# Antibody substitutions against a Spirosoma ACT domain-containing protein

The starting design is an antibody Fv that sits against a helix and neighbouring strands of an ACT domain-containing protein from Spirosoma.

Target: MNVNTNAIDWYQVSYAITGFDRPSFVRDIAEVIPQDDTCQLTQLCFEADGVRASGWLTVRVQQKQGFITIDNRLRAVRGIVSVKADQSQFANS

Starting design: VH: EVQLVESGGGLVQPGRSLRLSCTASGFTFSKNLMDWVRQAPGKGLEWVAEIETKKHGGHTEYAESVKGRFTISRDDSKSIVYLQMNSLRTEDTALYYCTRFNLSYEDGVLILALDVWGKGTTVTVSS VL: DIQMTQSPSSVSASVGDRVTITCRASQSVVNEVNWYQQKPGKAPKLLIYKASNLHSGVPSRFSGSGSGTDFTLTISSLQPEDFASYFCQQSLLDPLTFGGGTKVEME

Structure prediction before any mutation:
């Protein structure tokens, strides 16, 4: 088992997502993650029946810019009805 | 009571240095991003610098006008954020506000705003 | 950098008036615009975040709207304590940038 000695904890956020199913719906959700080493997709789990889709997306981000980018892109995916973030994550007052 | 109190402002000559301090109370300082915003006399607001939590890497960002001259830092054990200002210029003359950048959800909406402000400390750079 | 252009630079108004302030971004900021109130000699105070969400404790006569590049702050019925300067600010990309401000003053 390799132990990563990085001292930096990343932000982790889980999004509960509902929407209207279509070809490429889940692919479009996965593609909201910036293609760089400051953002990581860690979980994507969806159920869809050709009419409705629901599931969750878990991401790790190193900096606030990743939060801003993912949150905005996710809410712009065509077919999304609801996006709810796990409010137990970091940075509460 | 959530509070930010700035100190360390004063009158200095161009080319000199000054360190501002901001003492936080009433919230968990180590879990919050901290910013500096300045306001030249009779002018608008200009963002200066931001520092991330140490837990998430302590990354810093600066306005282009101050990059290379100013350094933001934090001491979580004392709940203090600092602004080290080197090579000061007359255009750095301003009231300097310490602020908290809120990176949390409120009623399901990501806030992303400067939600707590100090009263500011005045920096005057003149011959 | 994203420039925020605010208009008007000042407004003369009376108690009870409806006041509208606009803010235009040099590129789309989606809905990541905040509004601040600054009374003379005081620090700014957050009013509205994410274009239309009222910060806790802010009176309901304040409202915000807009998306993309064009944003509006509205005070539905101006009160004596509302004479102040107002600033928009975008949070989409660093550096955070502010509009030039709008001074709302007594007619």
């Amino acid at each position: 088992m390799n132990v990563n000695t990085n001292a930096i904890d990343w932000y982790q956020v889980s999004y509960a997502i509902t929407g209207f199913d279509r070809p490429s719906f889940v692919r479009d959700i996965a593609e909201v993650i910036p293609q760089d080493d400051t953002c990581q997709l860690t979980q994507l789990c969806f159920e869809a029946d050709g009419v409705r889709a629901s599931g969750w997306l878990t991401v790790r981000v190193q900096q606030k810019q990743g939060f801003i980018t993912i949150d905005n892109r996710l809410r712009a995916v065509r077919g999304i009805v609801s996006v709810k973030a796990d409010q137990s994550q970091f940075a509460n007052s | 009571e959530v509070q930010l109190v700035e100190s360390g402002g004063g009158l200095v000559q161009p080319g000199r240095s000054l360190r501002l301090s901001c003492t936080a109370s009433g919230f968990t300082f180590s879990k919050n991003l901290m910013d500096w915003v300045r306001q030249a006399p009779g002018k608008g607001l200009e963002w200066v610098a931001e520092i991330e939590t140490k837990k998430h890497g302590g990354h810093t960002e600066y306005a282009e006008s101050v990059k290379g001259r100013f350094t933001i830092s934090r001491d979580d054990s004392k709940s203090i954020v600092y602004l080290q200002m080197n090579s000061l210029r007359t255009e750095d003359t301003a009231l300097y506000y310490c602020t908290r950048f809120n990176l949390s959800y409120e009623d399901g909406v990501l806030i992303l705003a400067l939600d707590v402000w100090g009263k500011g400390t005045t920096v005057t750079v003149s011959s | 950098d994203i420039q925020m252009t605010q208009s008007p630079s000042s407004v003369s108004a009376s108690v009870g008036d409806r006041v509208t302030i606009t803010c235009r971004a040099s590129q789309s900021v989606v809905n990541e615009v905040n509004w601040y109130q600054q009374k003379p000699g005081k620090a700014p105070k957050l009013l509205i975040y994410k274009a239309s969400n009222l910060h806790s404790g802010v009176p309901s006569r304040f409202s915000g709207s807009g998306s993309g590049t064009d944003f509006t702050l509205t005070i539905s019925s101006l009160q004596p304590e509302d004479f102040a300067s107002y600033f928009c600010q975008q949070s989409l990309l660093d550096p955070l940038t502010f509009g030039g401000g709008t001074k709302v003053e007594m007619e």

All structures and outcomes here are computed, and no experiment backs them. Binder residues carry HC (heavy chain) or LC (light chain), and unmarked residues are the target's. Numbering is sequential along each chain.

HC Glu50 and LC Asp94 form salt bridges with Lys64, and LC Lys50 forms one with Asp71. CDR-H3 lies against Phe67, Ile68 and Asp71 on the helix, while CDR-H2 meets Tyr11.

## Step 1

What happens with LC Asn31 to Ser, in CDR-L1?

Result: It is predicted to be tolerated, and the start remains the working design. A faint contact with Asn72 gives way to an equally faint one with Arg75.

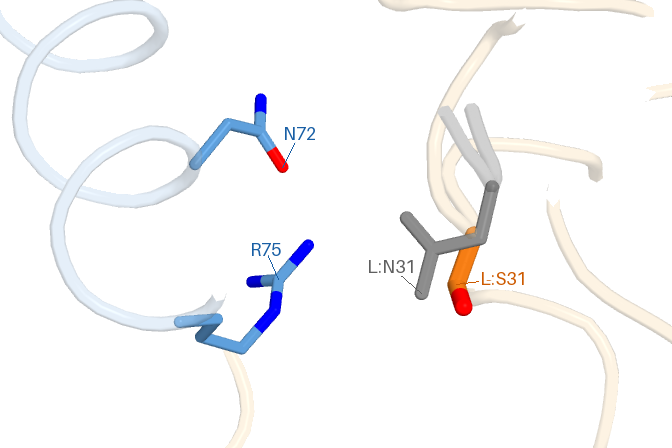
LC Asn31 to Ser near Asn72 and Arg75, with the old side chain gray, the new orange and target residues blue. Throughout, dashed lines are the polar contacts of just the one model drawn; the text counts only contacts that most of the models share.

## Step 2

How do HC Glu52 to Ile (CDR-H2) and HC Asn102 to Gln (CDR-H3) fare together?

Result: The pair is a predicted loss. HC Glu52 hydrogen-bonds to Tyr11, which an isoleucine side chain cannot do, while HC Asn102 only grazes Ala91. That bond may matter, but the variant cannot be placed reliably.

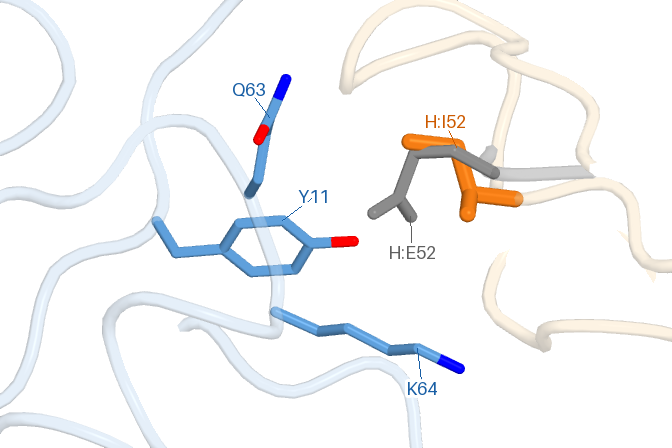
HC Glu52 to Ile, with Tyr11, Gln63 and Lys64.

## Step 3

What follows from HC Asn32 to Phe, in CDR-H1?

Result: The variant is less likely to bind, by the model. The asparagine merely brushes Ala91 and Asn92, and the phenylalanine's placement is uncertain, so contacts do not explain the loss.

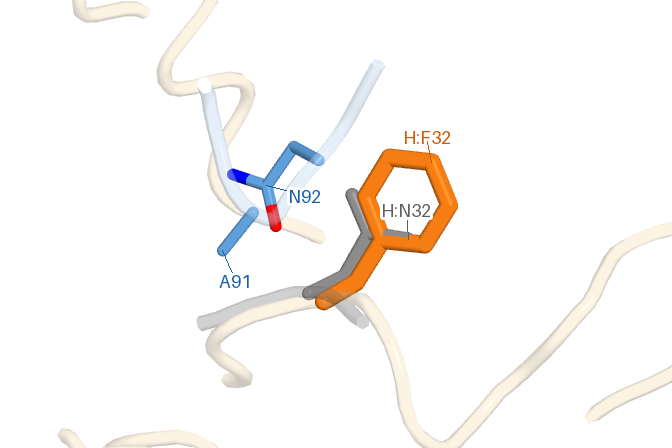
HC Asn32 to Phe, with Ala91 and Asn92.

## Step 4

What if HC Asn32 to Phe comes with HC His59 to Val (CDR-H2) and LC Leu96 to Tyr (CDR-L3)?

Result: This is predicted to be damaging. HC His59 rests on Gln63, which the shorter valine might not reach, and LC Leu96 has no lasting target contact. With no dependable structure, the cause stays open.

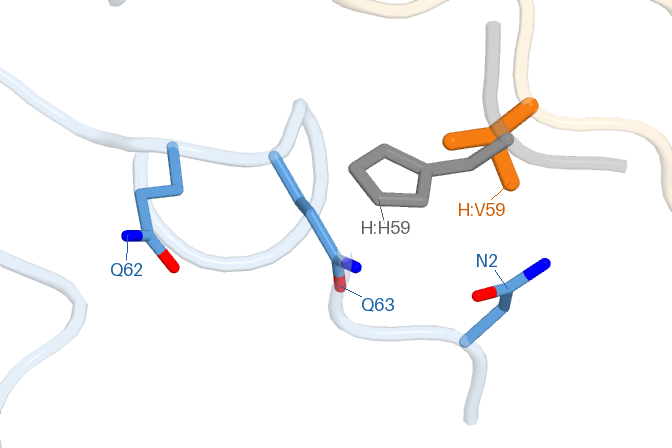
HC His59 to Val, with Asn2, Gln62 and Gln63.

## Step 5

How does LC Lys50 to Pro, in CDR-L2, compare?

Result: It brings a large predicted loss. Proline cannot keep the salt bridge to Asp71 and may also distort the loop, though no clear binding arrangement emerges to distinguish these explanations.

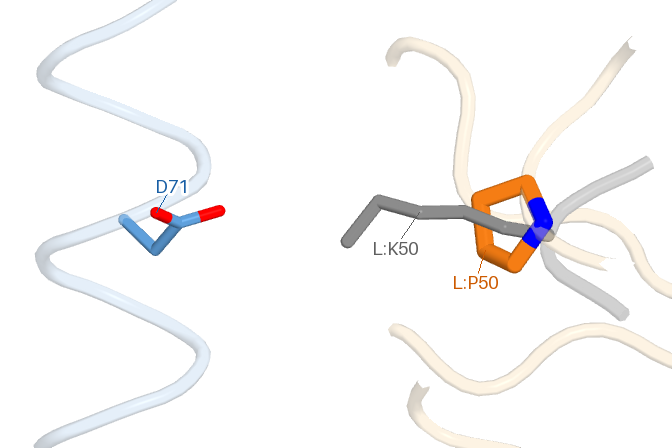
LC Lys50 to Pro, with Asp71.

## Step 6

What comes of HC Lys55 to Thr (CDR-H2), with HC Leu103 to Tyr and HC Ser104 to Thr (CDR-H3)?

Result: Binding is far less likely, by the model. HC Leu103 nestles among Tyr11, Lys64 and Phe67, HC Lys55 bonds backbone to backbone with Asp9, and HC Ser104 hardly reaches the target. Tyrosine may be too bulky here, but it is one of three changes in a poorly defined complex.

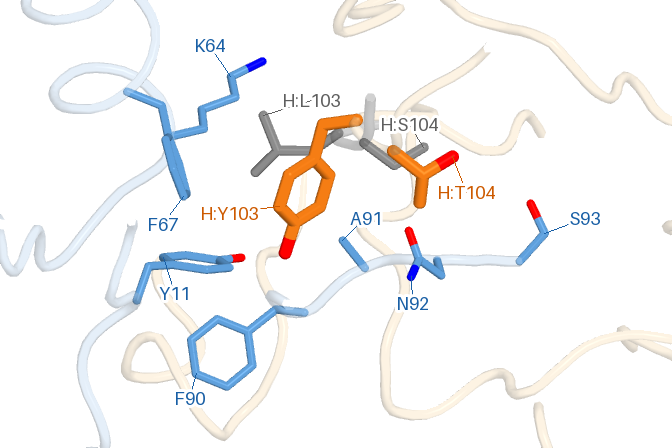
HC Leu103 to Tyr and HC Ser104 to Thr, laid onto the earlier pose, with Tyr11, Lys64, Phe67 and Ala91.

## Step 7

What does LC Ser91 to Arg do in CDR-L3?

Result: The substitution is predicted to be damaging. The serine skims Ile68, and a long, charged side chain may suit that hydrophobic neighbour poorly, though the arginine's position is unresolved.

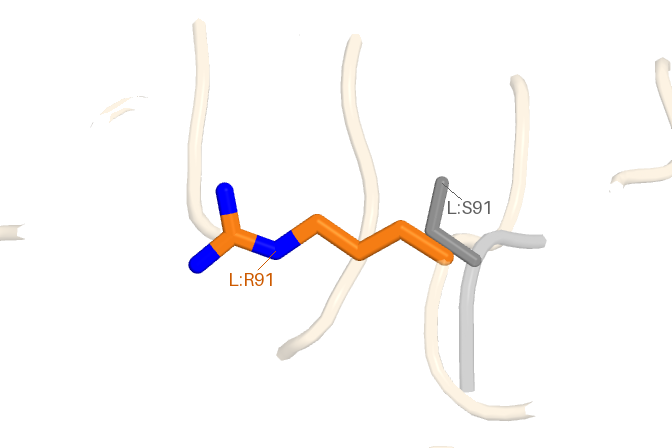
LC Ser91 to Arg, with no target residue near enough to draw.

## Step 8

How does HC Glu52 to Met fare alone?

Result: The predicted loss is large, and the complex is uncertain. Like isoleucine, methionine cannot replace glutamate's hydrogen bond to Tyr11, suggesting that this position needs a polar acceptor.

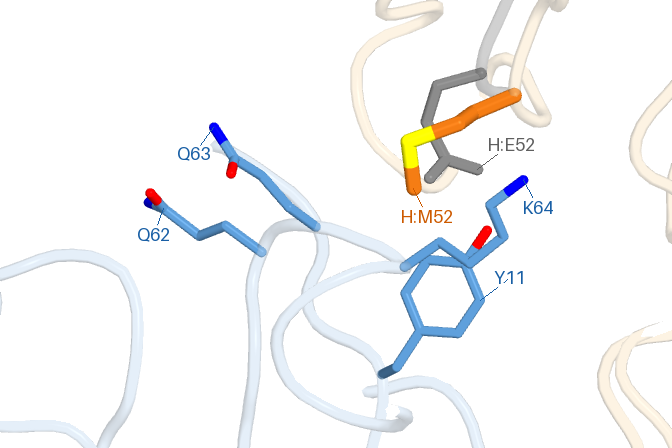
HC Glu52 to Met, with Tyr11, Gln62, Gln63 and Lys64.

## Step 9

What follows from HC Leu112 to Ala, in CDR-H3?

Result: It is a predicted gain and gives the new working design. Alanine still contacts Ile68, now joined by HC Phe101 and HC Leu103, so the smaller side chain may let the loop settle around it. HC Glu61 gains a hydrogen bond to Gln63, while backbone bonds to Asp9 and Gln65 disappear.

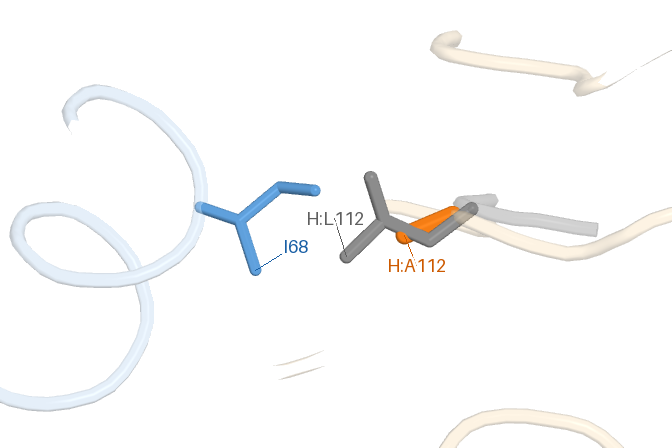
HC Leu112 to Ala, with Ile68.

## Step 10

What happens with HC Lys55 to Pro and HC Leu103 to Tyr?

Result: They are predicted to be severely damaging. HC Lys55 is now marginal to the interface, whereas HC Leu103 lies against Tyr11, Phe67 and Ile68. Crowding by tyrosine would fit step 6 too, but proline may contribute, and there is no reliable structure to check.

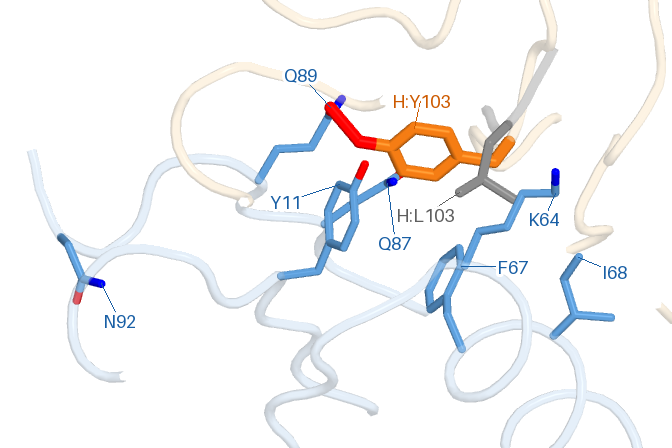
HC Leu103 to Tyr, with Tyr11, Lys64, Phe67 and Ile68.

## Step 11

How do HC Phe27 to Ile (CDR-H1) and HC Gly57 to Tyr (CDR-H2) compare?

Result: Together they give a predicted loss. Both positions gain contact, isoleucine with Ser93 and tyrosine with Asn4 and Asp9. However, HC Tyr105 stops packing against Asp71 and LC Asn31 loses a hydrogen bond to Asn72, perhaps a poor trade away from the helix.

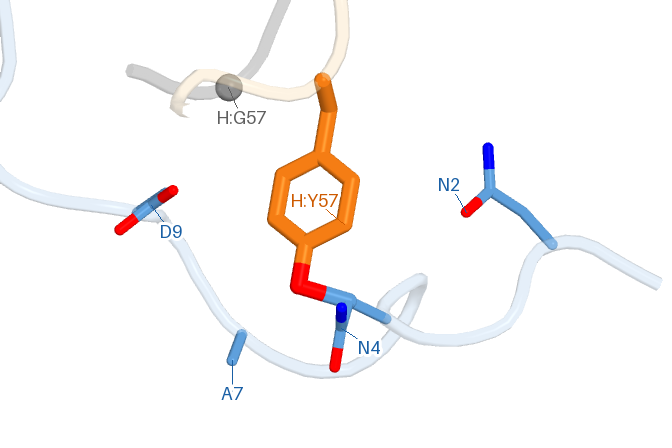
HC Gly57 to Tyr, with the old binder laid onto the new pose, near Asn2, Asn4, Ala7 and Asp9.

## Step 12

What comes of pairing HC Asn32 to Phe with LC Asn31 to Ser?

Result: The pair is predicted to be tolerated, but is not carried forward. Serine gives up the hydrogen bond to Asn72, and neither residue at HC position 32 steadily touches the target. Contacts do not explain the contrast with step 3.

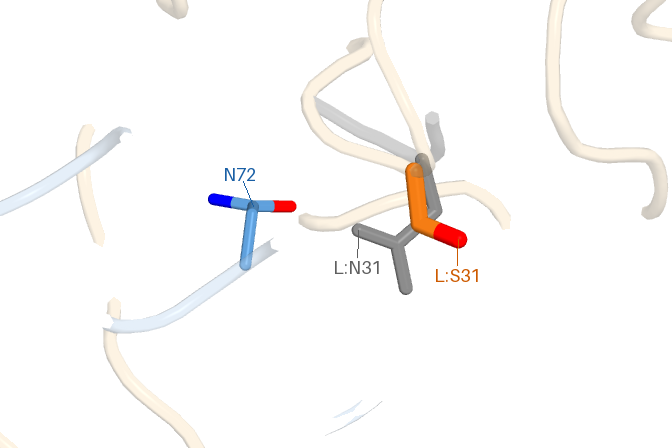
LC Asn31 to Ser, with Asn72.

## Step 13

What do HC Gly108 to Asn (CDR-H3) and LC Asp94 to Leu (CDR-L3) do together?

Result: The variant is more likely to bind, by the model, and becomes the working design. Where glycine only grazes Arg75, asparagine makes a backbone hydrogen bond to it, bonds to the backbone of Val83 and Ala85, and rests on Lys84. Leucine stays against Gln65 but forfeits a hydrogen bond there and the Lys64 salt bridge. The new strand bonds plausibly outweigh this, though neither substitution is tested alone.

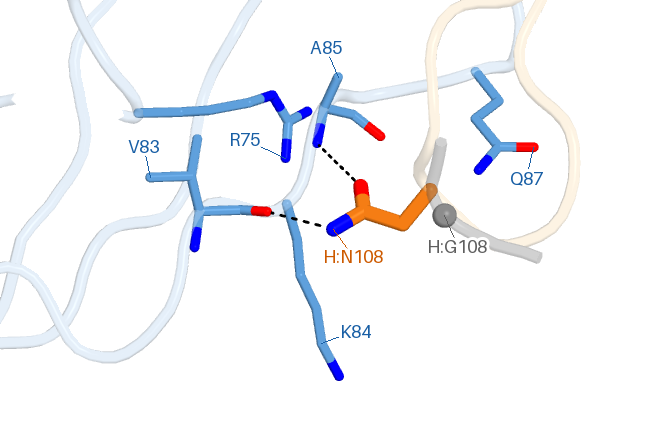
HC Gly108 to Asn, with Arg75, Val83, Lys84 and Ala85.

## Step 14

How do HC Tyr105 to Ile, HC Asn108 to Glu and LC Ser91 to Tyr fare?

Result: The trio is predicted to be damaging. Isoleucine loses the Asp71 hydrogen bond and Phe67 contact, while glutamate trades the bonds to Arg75, Val83 and Ala85 for a salt bridge with Lys84. The new tyrosine's contacts with Gln65 and Ile68 apparently do not compensate.

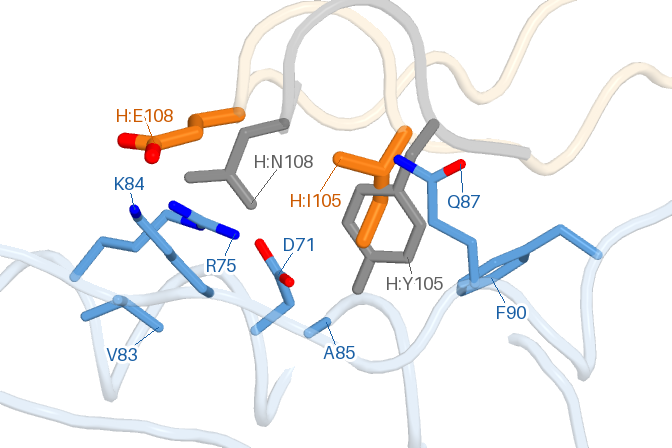
HC Tyr105 to Ile and HC Asn108 to Glu, with Asp71, Val83, Lys84 and Ala85.

## Step 15

What happens with HC Asn108 to Tyr and LC Leu94 to Ile?

Result: A predicted loss follows. Isoleucine keeps the Gln65 contact, and tyrosine keeps those with Arg75 and Lys84. The bonds to Val83 and Ala85 vanish again, making them the likeliest explanation.

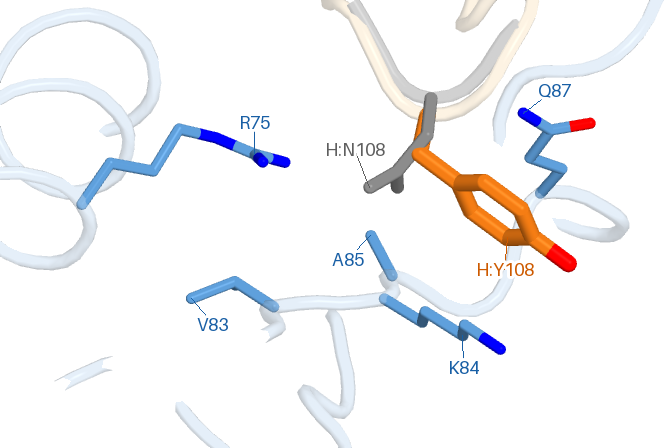
HC Asn108 to Tyr, with Arg75, Val83, Lys84 and Ala85.

## Step 16

What follows from HC Glu106 to Arg (CDR-H3), LC Asn31 to Ser and LC Leu92 to Phe (CDR-L3)?

Result: The set is predicted to be advantageous and is kept. Where leucine only brushes the helix, phenylalanine lies against Thr69 and Asn72 and makes backbone hydrogen bonds to Gln65 and Thr69. Its broad ring may drive the gain, since the other two positions make little or no contact, but no variant isolates it.

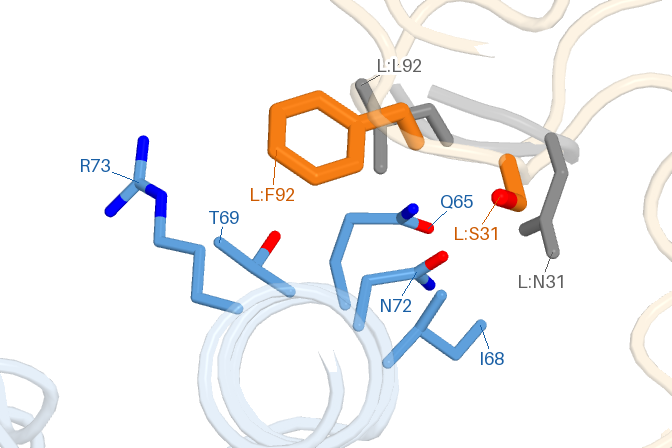
LC Leu92 to Phe and LC Asn31 to Ser, with Gln65, Ile68, Thr69 and Asn72.

## What the target wants

The best design combines steps 9, 13 and 16, for a large predicted gain over the start and a confidently modelled interface.

Final design: VH: EVQLVESGGGLVQPGRSLRLSCTASGFTFSKNLMDWVRQAPGKGLEWVAEIETKKHGGHTEYAESVKGRFTISRDDSKSIVYLQMNSLRTEDTALYYCTRFNLSYRDNVLIAALDVWGKGTTVTVSS VL: DIQMTQSPSSVSASVGDRVTITCRASQSVVSEVNWYQQKPGKAPKLLIYKASNLHSGVPSRFSGSGSGTDFTLTISSLQPEDFASYFCQQSFLLPLTFGGGTKVEME

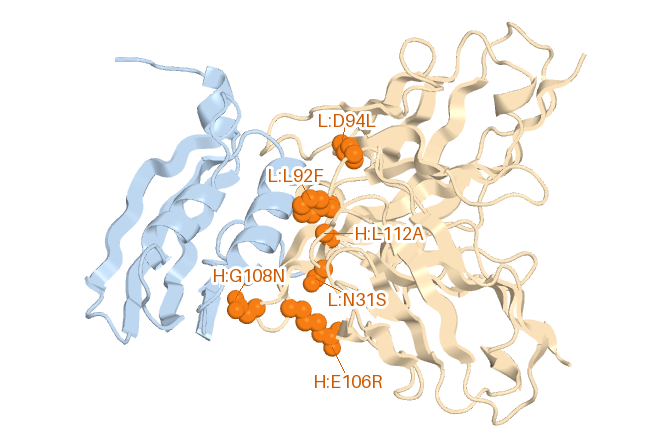
The final complex, with the target pale blue, the binder pale orange and side chains that differ from the start as orange spheres.

The predictions favor a hydrophobic centre around Phe67 and Ile68, built from HC Phe101, HC Leu103, HC Leu110 and a small HC Ala112. Around it they favor specific polar partners: HC Glu50 for Lys64, HC Glu52 for Tyr11, HC Tyr105 for Asp71, and HC Asn108 for the backbone of Val83 and Ala85. An aromatic LC Phe92 appears to extend the contact along the helix.

They disfavor hydrophobic replacements for HC Glu52, proline at LC position 50 and arginine at LC position 91. Less certainly, because these substitutions come in groups, they also argue against tyrosine at HC position 103 and against giving up the strand bonds of HC Asn108.